Researcher: A lone arginine stands out at this site on the target, an ABM domain-containing protein, as the only positive side chain among acidic, polar and hydrophobic neighbours.

The target sequence is: MLTVIATLSSENSDAERLLTELENLQQSSRQEVGCLRYELSVKNDAEQTTYLVSEQWASNEHFEAHKNAPHFKAFGDAVGAFITSTNIDVYKTIG

The starting design, a 91-residue minibinder, is: SEEEVIRRLARETERELERMKERIMRRVLREARDFREARRALRRALREVGRKFFKRISEELDFELASKVKNRAFKKAFREMLRRLRRRFGE

The two are predicted to dock like this:
Amino acid sequence: MLTVIATLSSENSDAERLLTELENLQQSSRQEVGCLRYELSVKNDAEQTTYLVSEQWASNEHFEAHKNAPHFKAFGDAVGAFITSTNIDVYKTIG
Amino acid sequence: SEEEVIRRLARETERELERMKERIMRRVLREARDFREARRALRRALREVGRKFFKRISEELDFELASKVKNRAFKKAFREMLRRLRRRFGE
């Protein structure tokens, strides 16, 4: 089992569009067989908005399949131009 | 190797973007009457170009790596072109 923590940032002016695309991604990702959890959180700063995506996947193979899914690629195509920061950390789930 | 792909794409992105800078500046200066308009026009132009670059880079790299490669090159270009606009408009 994997826990995945992703953070994505944009200028505040792009935050609403980023949220819309993250919600679309969340909906599609939750339908994947290996997706156990897919939650969105937000932090606002003076110039940037950061979304936290908290995910849980049944296996590494399921997470790799997710990264290659058409809805993940579509998300990247929609937001890649205006995301200012991206970080994805993968953990083994231990409790 | 993935590291070699990252280095190649980073170099190619920077080179291609460098070749495009003068065309982008000409477009920006045609559209803008002052520094604020020029900055806004520059941001829009780089976003449009960045979309195409991100799509191509993401054909070879995963989302996180493609994002980092694109952002590094485009942040550098934006800062440089913004300095040129400041000098042009007396800012």
């Amino acid at each position: 089992m994997l826990t995945v923590i992703a953070t994505l940032s944009s200028e505040n002016s792009d935050a609403e569009r980023l949220l819309t695309e993250l919600e679309n991604l969340q909906q599609s990702s939750r339908q994947e067989v290996g997706c156990l959890r897919y939650e969105l959180s937000v932090k606002n700063d003076a110039e940037q908005t950061t979304y936290l995506v908290s995910e849980q996947w049944a296996s590494n193979e399921h997470f790799e399949a997710h990264k290659n899914a058409p809805h993940f690629k579509a998300f990247g195509d929609a937001v890649g131009a205006f995301i200012t920061s991206t970080n994805i950390d993968v953990y083994k789930t231990i409790g | 190797s993935e590291e070699e792909v990252i280095r190649r794409l980073a170099r190619e992105t920077e080179r291609e973007l460098e070749r495009m800078k003068e065309r982008i500046m000409r477009r920006v200066l045609r559209e803008a009457r002052d520094f604020r308009e020029a900055r806004r026009a520059l941001r829009r132009a780089l976003r449009e170009v960045g979309r195409k670059f991100f799509k191509r880079i993401s054909e070879e790299l995963d989302f996180e790596l493609a994002s980092k490669v694109k952002n590094r090159a485009f942040k550098k270009a934006f800062r440089e072109m913004l300095r040129r606009l400041r000098r042009r408009f007396g800012e």

How do they meet?

Modeller: All structures and changes in binding here are computed, not measured. On the binder's helix 2, Arg43 and Arg47 form salt bridges with target Glu11 and Asp14 respectively, while binder Arg47 and Arg51 lie near that lone target arginine, Arg17. Binder Phe54 rests on a target helix. From helix 3, binder Phe63 meets a hydrophobic patch, and a row of polar side chains hydrogen bonds to a target loop and strand.

Researcher: Imagine the starting design with only N71S. How does its affinity compare?

Modeller: Predicted affinity is roughly unchanged. On helix 3, binder Asn71 hydrogen bonds to the backbone of target Ile83, and the smaller serine keeps that bond. The starting sequence remains the working design, which changes only when a round improves on it.

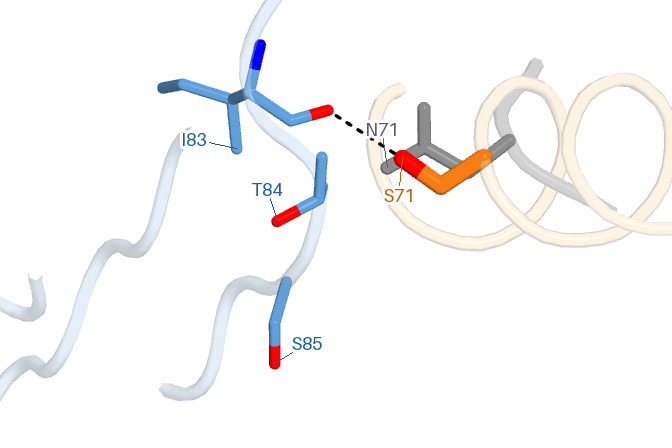
N71S is shown with the old side chain in gray, the new one in orange, and target Ile83, Thr84 and Ser85 in blue. Dashes in these pictures mark polar contacts in a single prediction; the text goes by what most predictions agree on, which may be fewer bonds.

Researcher: With F54H, is the complex more or less stable?

Modeller: Less stable, by prediction. Binder Phe54 lies over target Gly76 and Gly80, whose lack of side chains leaves room for a flat ring. The histidine variant cannot be placed reliably, but a smaller, more polar ring plausibly covers that surface less well.

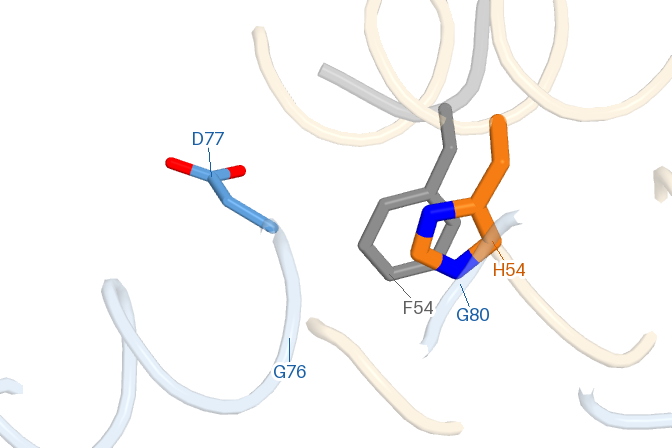
F54H is shown beside target Gly76, Asp77 and Gly80.

Researcher: Does K68F/K75Y make a better, worse or equivalent binder?

Modeller: A far worse one, as modelled. On helix 3, binder Lys68 grazes target Thr86 and Asn87, and binder Lys75 hydrogen bonds to the backbone of target Thr84. The variant has no dependable bound structure. Bulky rings may suit this polar strand poorly, but neither substitution can be blamed alone.

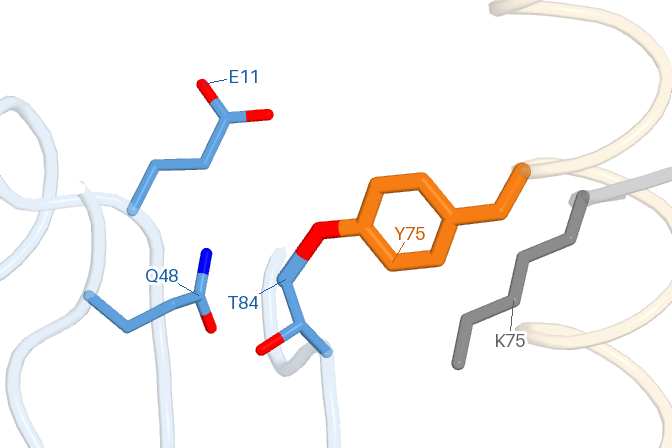
K75Y is shown with target Glu11, Gln48 and Thr84.

Researcher: Following K68N, how does the binder compare with the working design?

Modeller: It is expected to bind comparably. Binder Lys68 only brushes target Thr86 and Asn87, and asparagine still brushes Thr86, so little seems at stake in this polar exchange. Lysine stays.

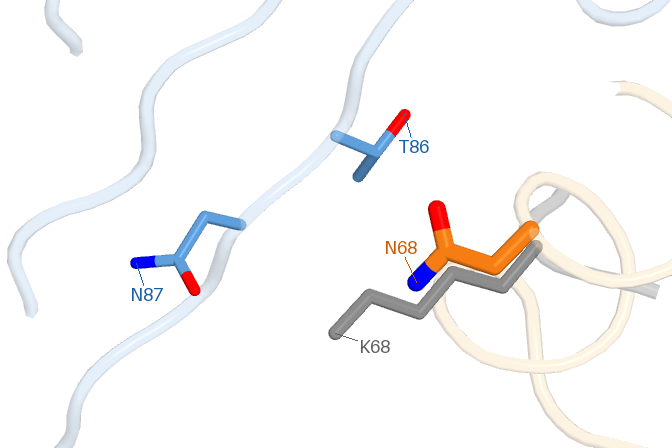
K68N is shown near target Thr86 and Asn87.

Researcher: What does F63M do to affinity?

Modeller: Computed affinity decreases. Binder Phe63 nestles against target Leu8, Phe72, Phe75, Gly76, Val79 and Thr86. The methionine variant's placement is uncertain. Methionine is hydrophobic too, but its flexible chain probably cannot replace a broad, rigid ring among aromatic neighbours.

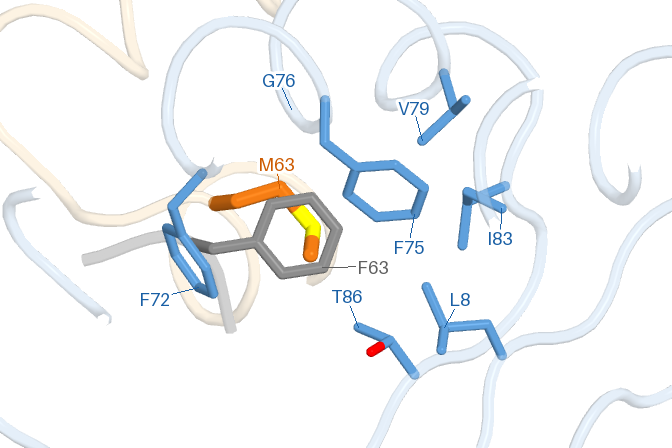
F63M is shown among target residues including Leu8, Phe72, Phe75 and Val79.

Researcher: Should K75N bind worse than the working design?

Modeller: No, it is predicted to bind better. Binder Lys75 hydrogen bonds to the backbone of target Thr84, whereas asparagine makes only glancing contact with that residue, so the contacts don't explain the gain. K75N joins the working design.

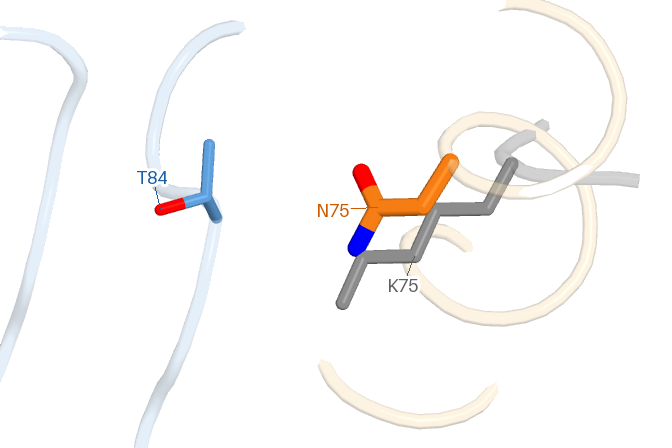
K75N is shown next to target Thr84.

Researcher: Suppose this new working design differs only by R51P. How does its affinity compare?

Modeller: Predicted affinity is lower. Binder Arg51 now rests against target Ala81, and so does proline. The likely cost is within helix 2, since proline lacks the backbone amide hydrogen that helical bonding needs.

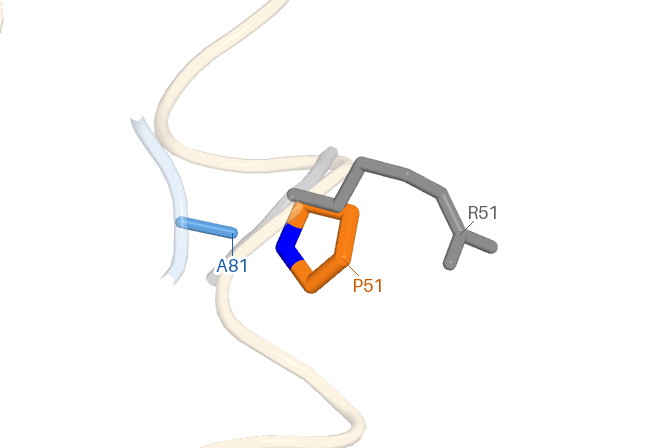
R51P is shown beside target Ala81.

Researcher: If N71W goes in, is the complex more or less stable?

Modeller: Much less stable, as computed. In the working design, binder Asn71 hydrogen bonds to the backbone of target Ile83 and Thr84 and sits against Thr84. Tryptophan keeps the Thr84 contacts but loses the Ile83 bond, and binder Lys70 loses its own bond to Ile83. Since serine is tolerated here, bulk may be what unsettles the arrangement.

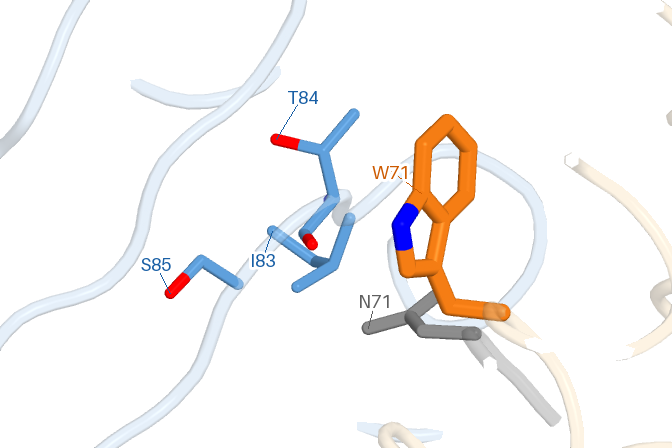
N71W is shown with target Ile83, Thr84 and Ser85.

Researcher: Is K70E a better binder, a worse one or equivalent?

Modeller: Far worse, by prediction. From helix 3, binder Lys70 hydrogen bonds to the backbone of the target loop at Gly80, Ala81 and Ile83. No trustworthy pose emerges with glutamate, which cannot donate those bonds and would presumably repel the loop's carbonyl oxygens.

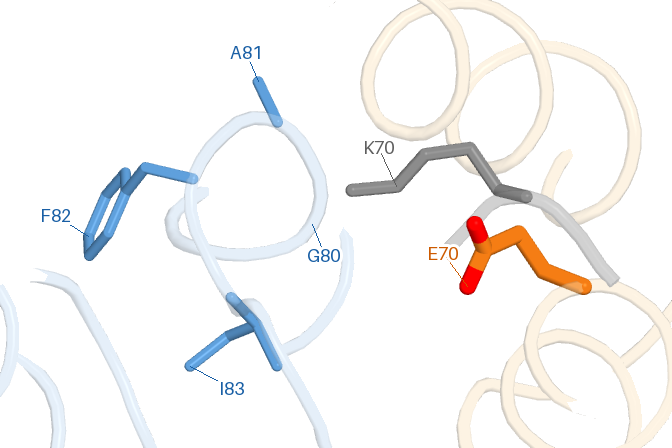
K70E is shown against target Gly80, Ala81, Phe82 and Ile83.

Researcher: And how does binding compare following K70I?

Modeller: It is modelled as binding worse than the working design. The lysine's backbone bonds give way to faint contact with target Gly80 and Ala81. Together, these rounds suggest that losing the donor is costly and that a negative charge adds to the cost.

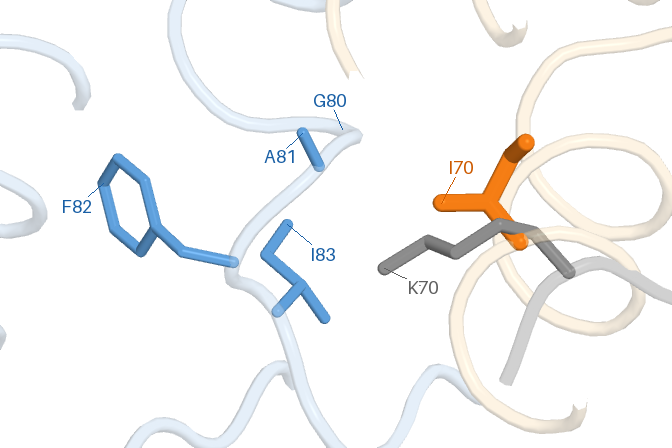
K70I is shown by the target loop from Gly80 to Ile83.

Researcher: What is the effect of F63V on affinity?

Modeller: Predicted affinity falls sharply. The ring that meets the target's patch around Phe72 and Phe75 is gone, and the variant has no reliable placement. Valine is shorter than methionine and less suited to a helix, which may explain its larger penalty.

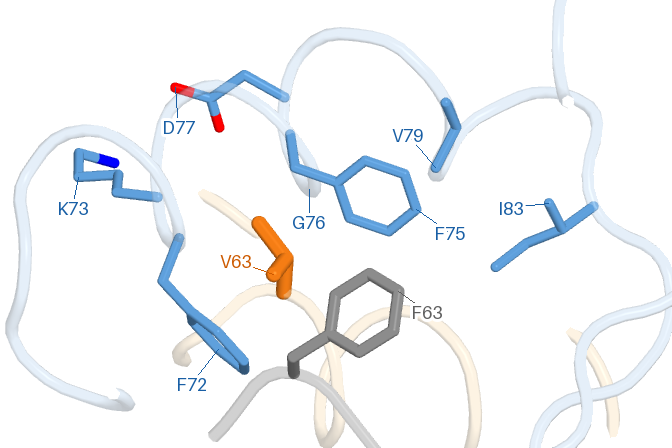
F63V is shown with target residues including Phe72, Phe75, Gly76 and Val79.

Researcher: Should G50Y bind worse than the working design?

Modeller: Yes, far worse in the prediction. Binder Gly50, on helix 2, just reaches target Ala81. Where the tyrosine variant sits is unclear, but if even glycine touches the target, there is probably little room for a large ring.

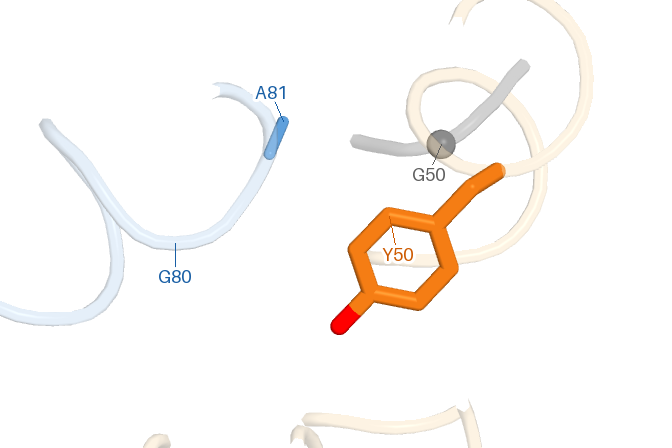
G50Y is shown near target Gly80 and Ala81.

Researcher: Picture the working design with just E64I. Is affinity higher or lower?

Modeller: Lower, as computed. Binder Glu64, on helix 3, lies against target Thr86 and Ile88 and hydrogen bonds to the Ile88 backbone. Isoleucine contacts target Phe72 and Ile88 but cannot make that bond, while binder Phe63 loses contact with target Leu8 and Thr86. The new hydrophobic contact apparently fails to repay those losses.

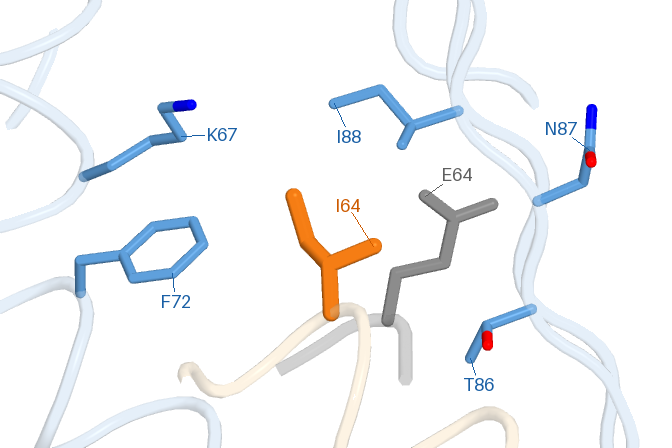
E64I is shown with target residues including Phe72, Thr86 and Ile88.

Researcher: Would N71S/F78R make the complex more or less stable?

Modeller: Much more stable, by prediction, and both substitutions enter the working design. On helix 3, binder Phe78 hardly reaches target Glu11, whereas arginine lies against it and forms a salt bridge. Binder Ser71 stays against target Thr84 without the asparagine's backbone bonds. Elsewhere, binder Arg43 gains packing and a hydrogen bond with target Ser13, and binder Lys70 loses its bond to target Ile83. The new charge pair is a plausible cause, since N71S alone changes little in the starting design, but no variant isolates F78R.

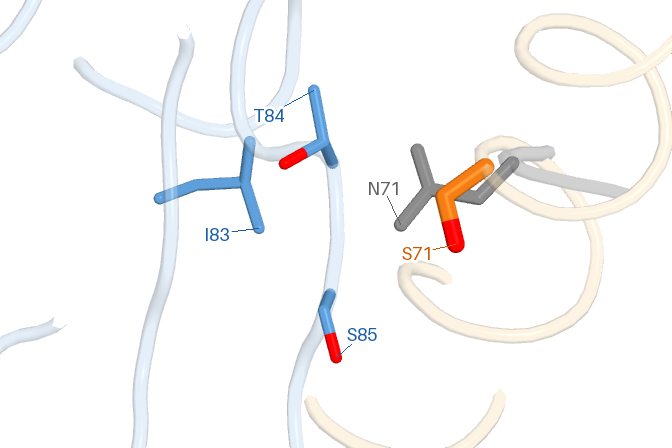
N71S is shown alongside target Ile83, Thr84 and Ser85.

Researcher: On that background, is R43L/E64H better, worse or equivalent?

Modeller: It is a far worse binder, as modelled. Leucine gives up binder Arg43's contacts with target Ser13. Histidine still touches target Ile88, but trades the backbone bond there for a hydrogen bond to target Thr86. Binder Ser67 loses its own bond to that threonine, and binder Arg78 its packing against target Glu11. The round cannot divide the blame between the substitutions.

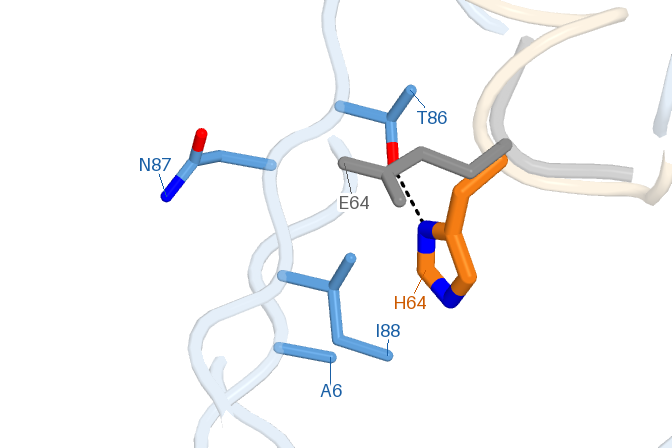
E64H is shown with target Ala6, Thr86, Asn87 and Ile88.

Researcher: Following R88H, how does binding compare?

Modeller: It is predicted to bind comparably, so the substitution is not kept. Neither side chain at this helix 3 position holds a lasting contact with the target. Binder Arg43 loses its contacts with target Ser13, and binder Arg78 its packing against target Glu11, though not the salt bridge. Those lost contacts may therefore matter little.

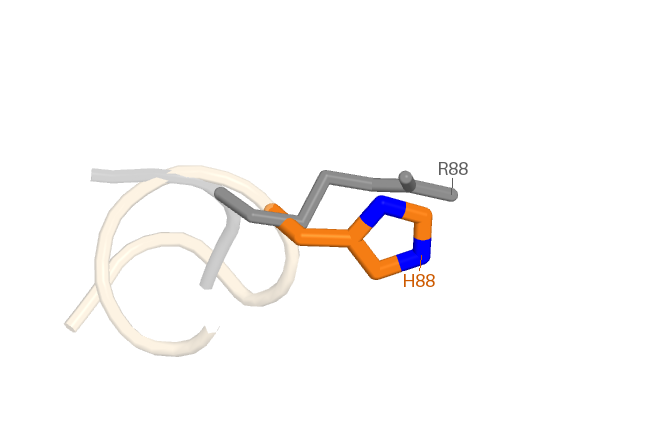
R88H is shown with no target residue near enough to draw.

Researcher: How does T13D/F53L affect affinity?

Modeller: Computed affinity decreases. Binder positions 13, on helix 1, and 53, on helix 2, have no persistent target contact before or after. Binder Lys70 and Ser71 even gain bonds to the backbone of target Ile83, so the contacts don't account for the decline. Either substitution might disturb the binder's own fold.

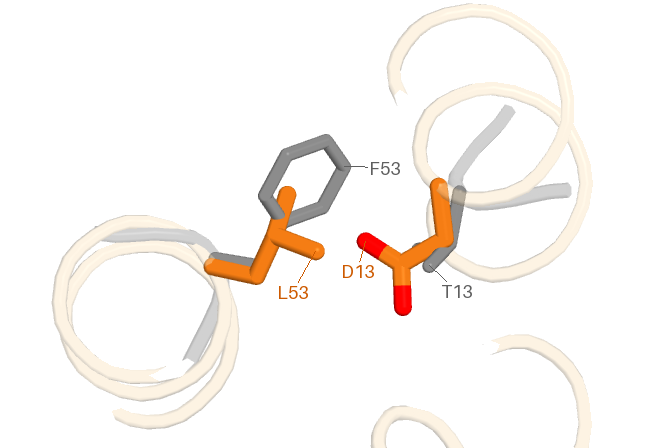
T13D/F53L is shown with no target residue close enough to include.

Researcher: Should E64I bind worse when made in the present working design?

Modeller: Yes, and here the predicted loss is large. Binder Glu64's packing and backbone bond give way to light contact with target Thr86 and Ile88. Binder Ser67 loses its bond to target Thr86, and binder Arg43 its contacts with target Ser13, although binder Ser71 gains a bond to the backbone of target Ile83. This time isoleucine finds no packing against target Phe72, which may contribute to the steeper drop.

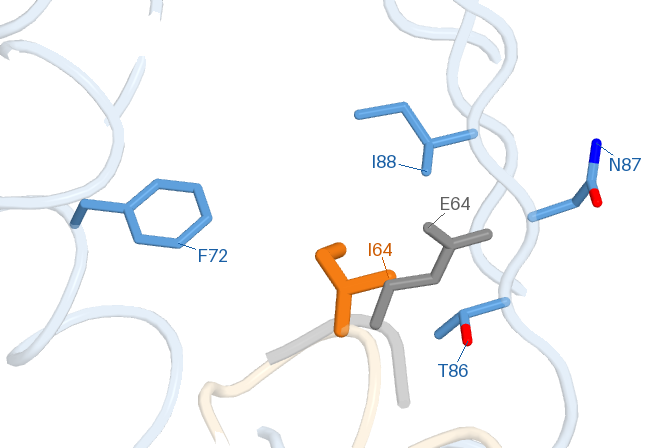
E64I is shown beside target Phe72, Thr86, Asn87 and Ile88.

Researcher: Imagine a version differing only by F54I. How does its affinity compare?

Modeller: Predicted affinity is far lower. Binder Phe54 spans target Gly76 and Gly80, but isoleucine reaches only Gly80, and binder Arg43 loses its packing against target Ser13. Taken with the histidine result, this suggests that the surface needs a side chain both broad and hydrophobic.

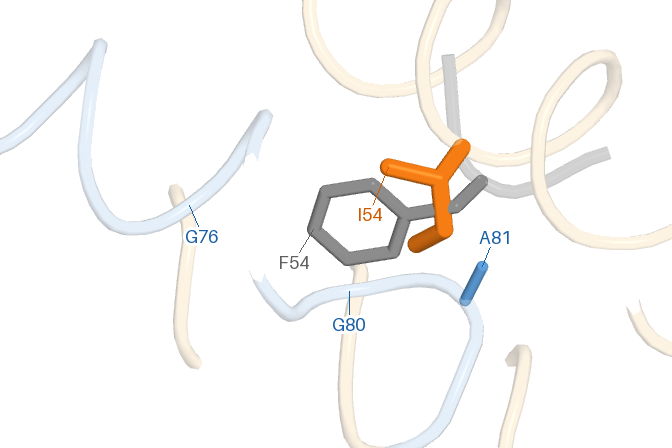
F54I is shown over target Gly76, Gly80 and Ala81.

Researcher: Which design comes out best overall?

Modeller: The one carrying N71S/K75N/F78R, which is predicted to bind far better than the start and has a confidently modelled interface.

Its sequence is: SEEEVIRRLARETERELERMKERIMRRVLREARDFREARRALRRALREVGRKFFKRISEELDFELASKVKSRAFNKARREMLRRLRRRFGE

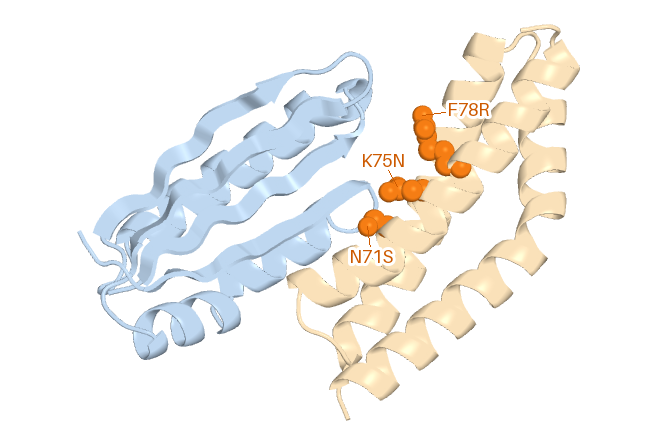
The whole final complex is shown with the target in pale blue, the binder in pale orange, and side chains that differ from the start as orange spheres.

Researcher: What does this target want from a binder?

Modeller: The predictions favor phenylalanine at binder position 63, against the target's patch around Phe72 and Phe75, and at binder position 54, across target Gly76 and Gly80. They also favor side chains that bond to the target's backbone: binder Lys70 as a positive donor to target Gly80 and Ala81, and binder Glu64 as an acceptor from target Ile88.

Further along helix 3, they favor small polar residues: serine or asparagine at 71, and asparagine at 75, which in the final model bonds to the backbone of target Thr84. Binder Arg78 opposite target Glu11 appears favorable, though its evidence comes from a paired substitution.

They disfavor smaller replacements for either interface phenylalanine, an acidic or hydrophobic residue at binder position 70, loss of the backbone bond at 64, large rings at 50 or 71, and proline at 51. Even positions away from the interface need care, because they may support the helices that present these side chains.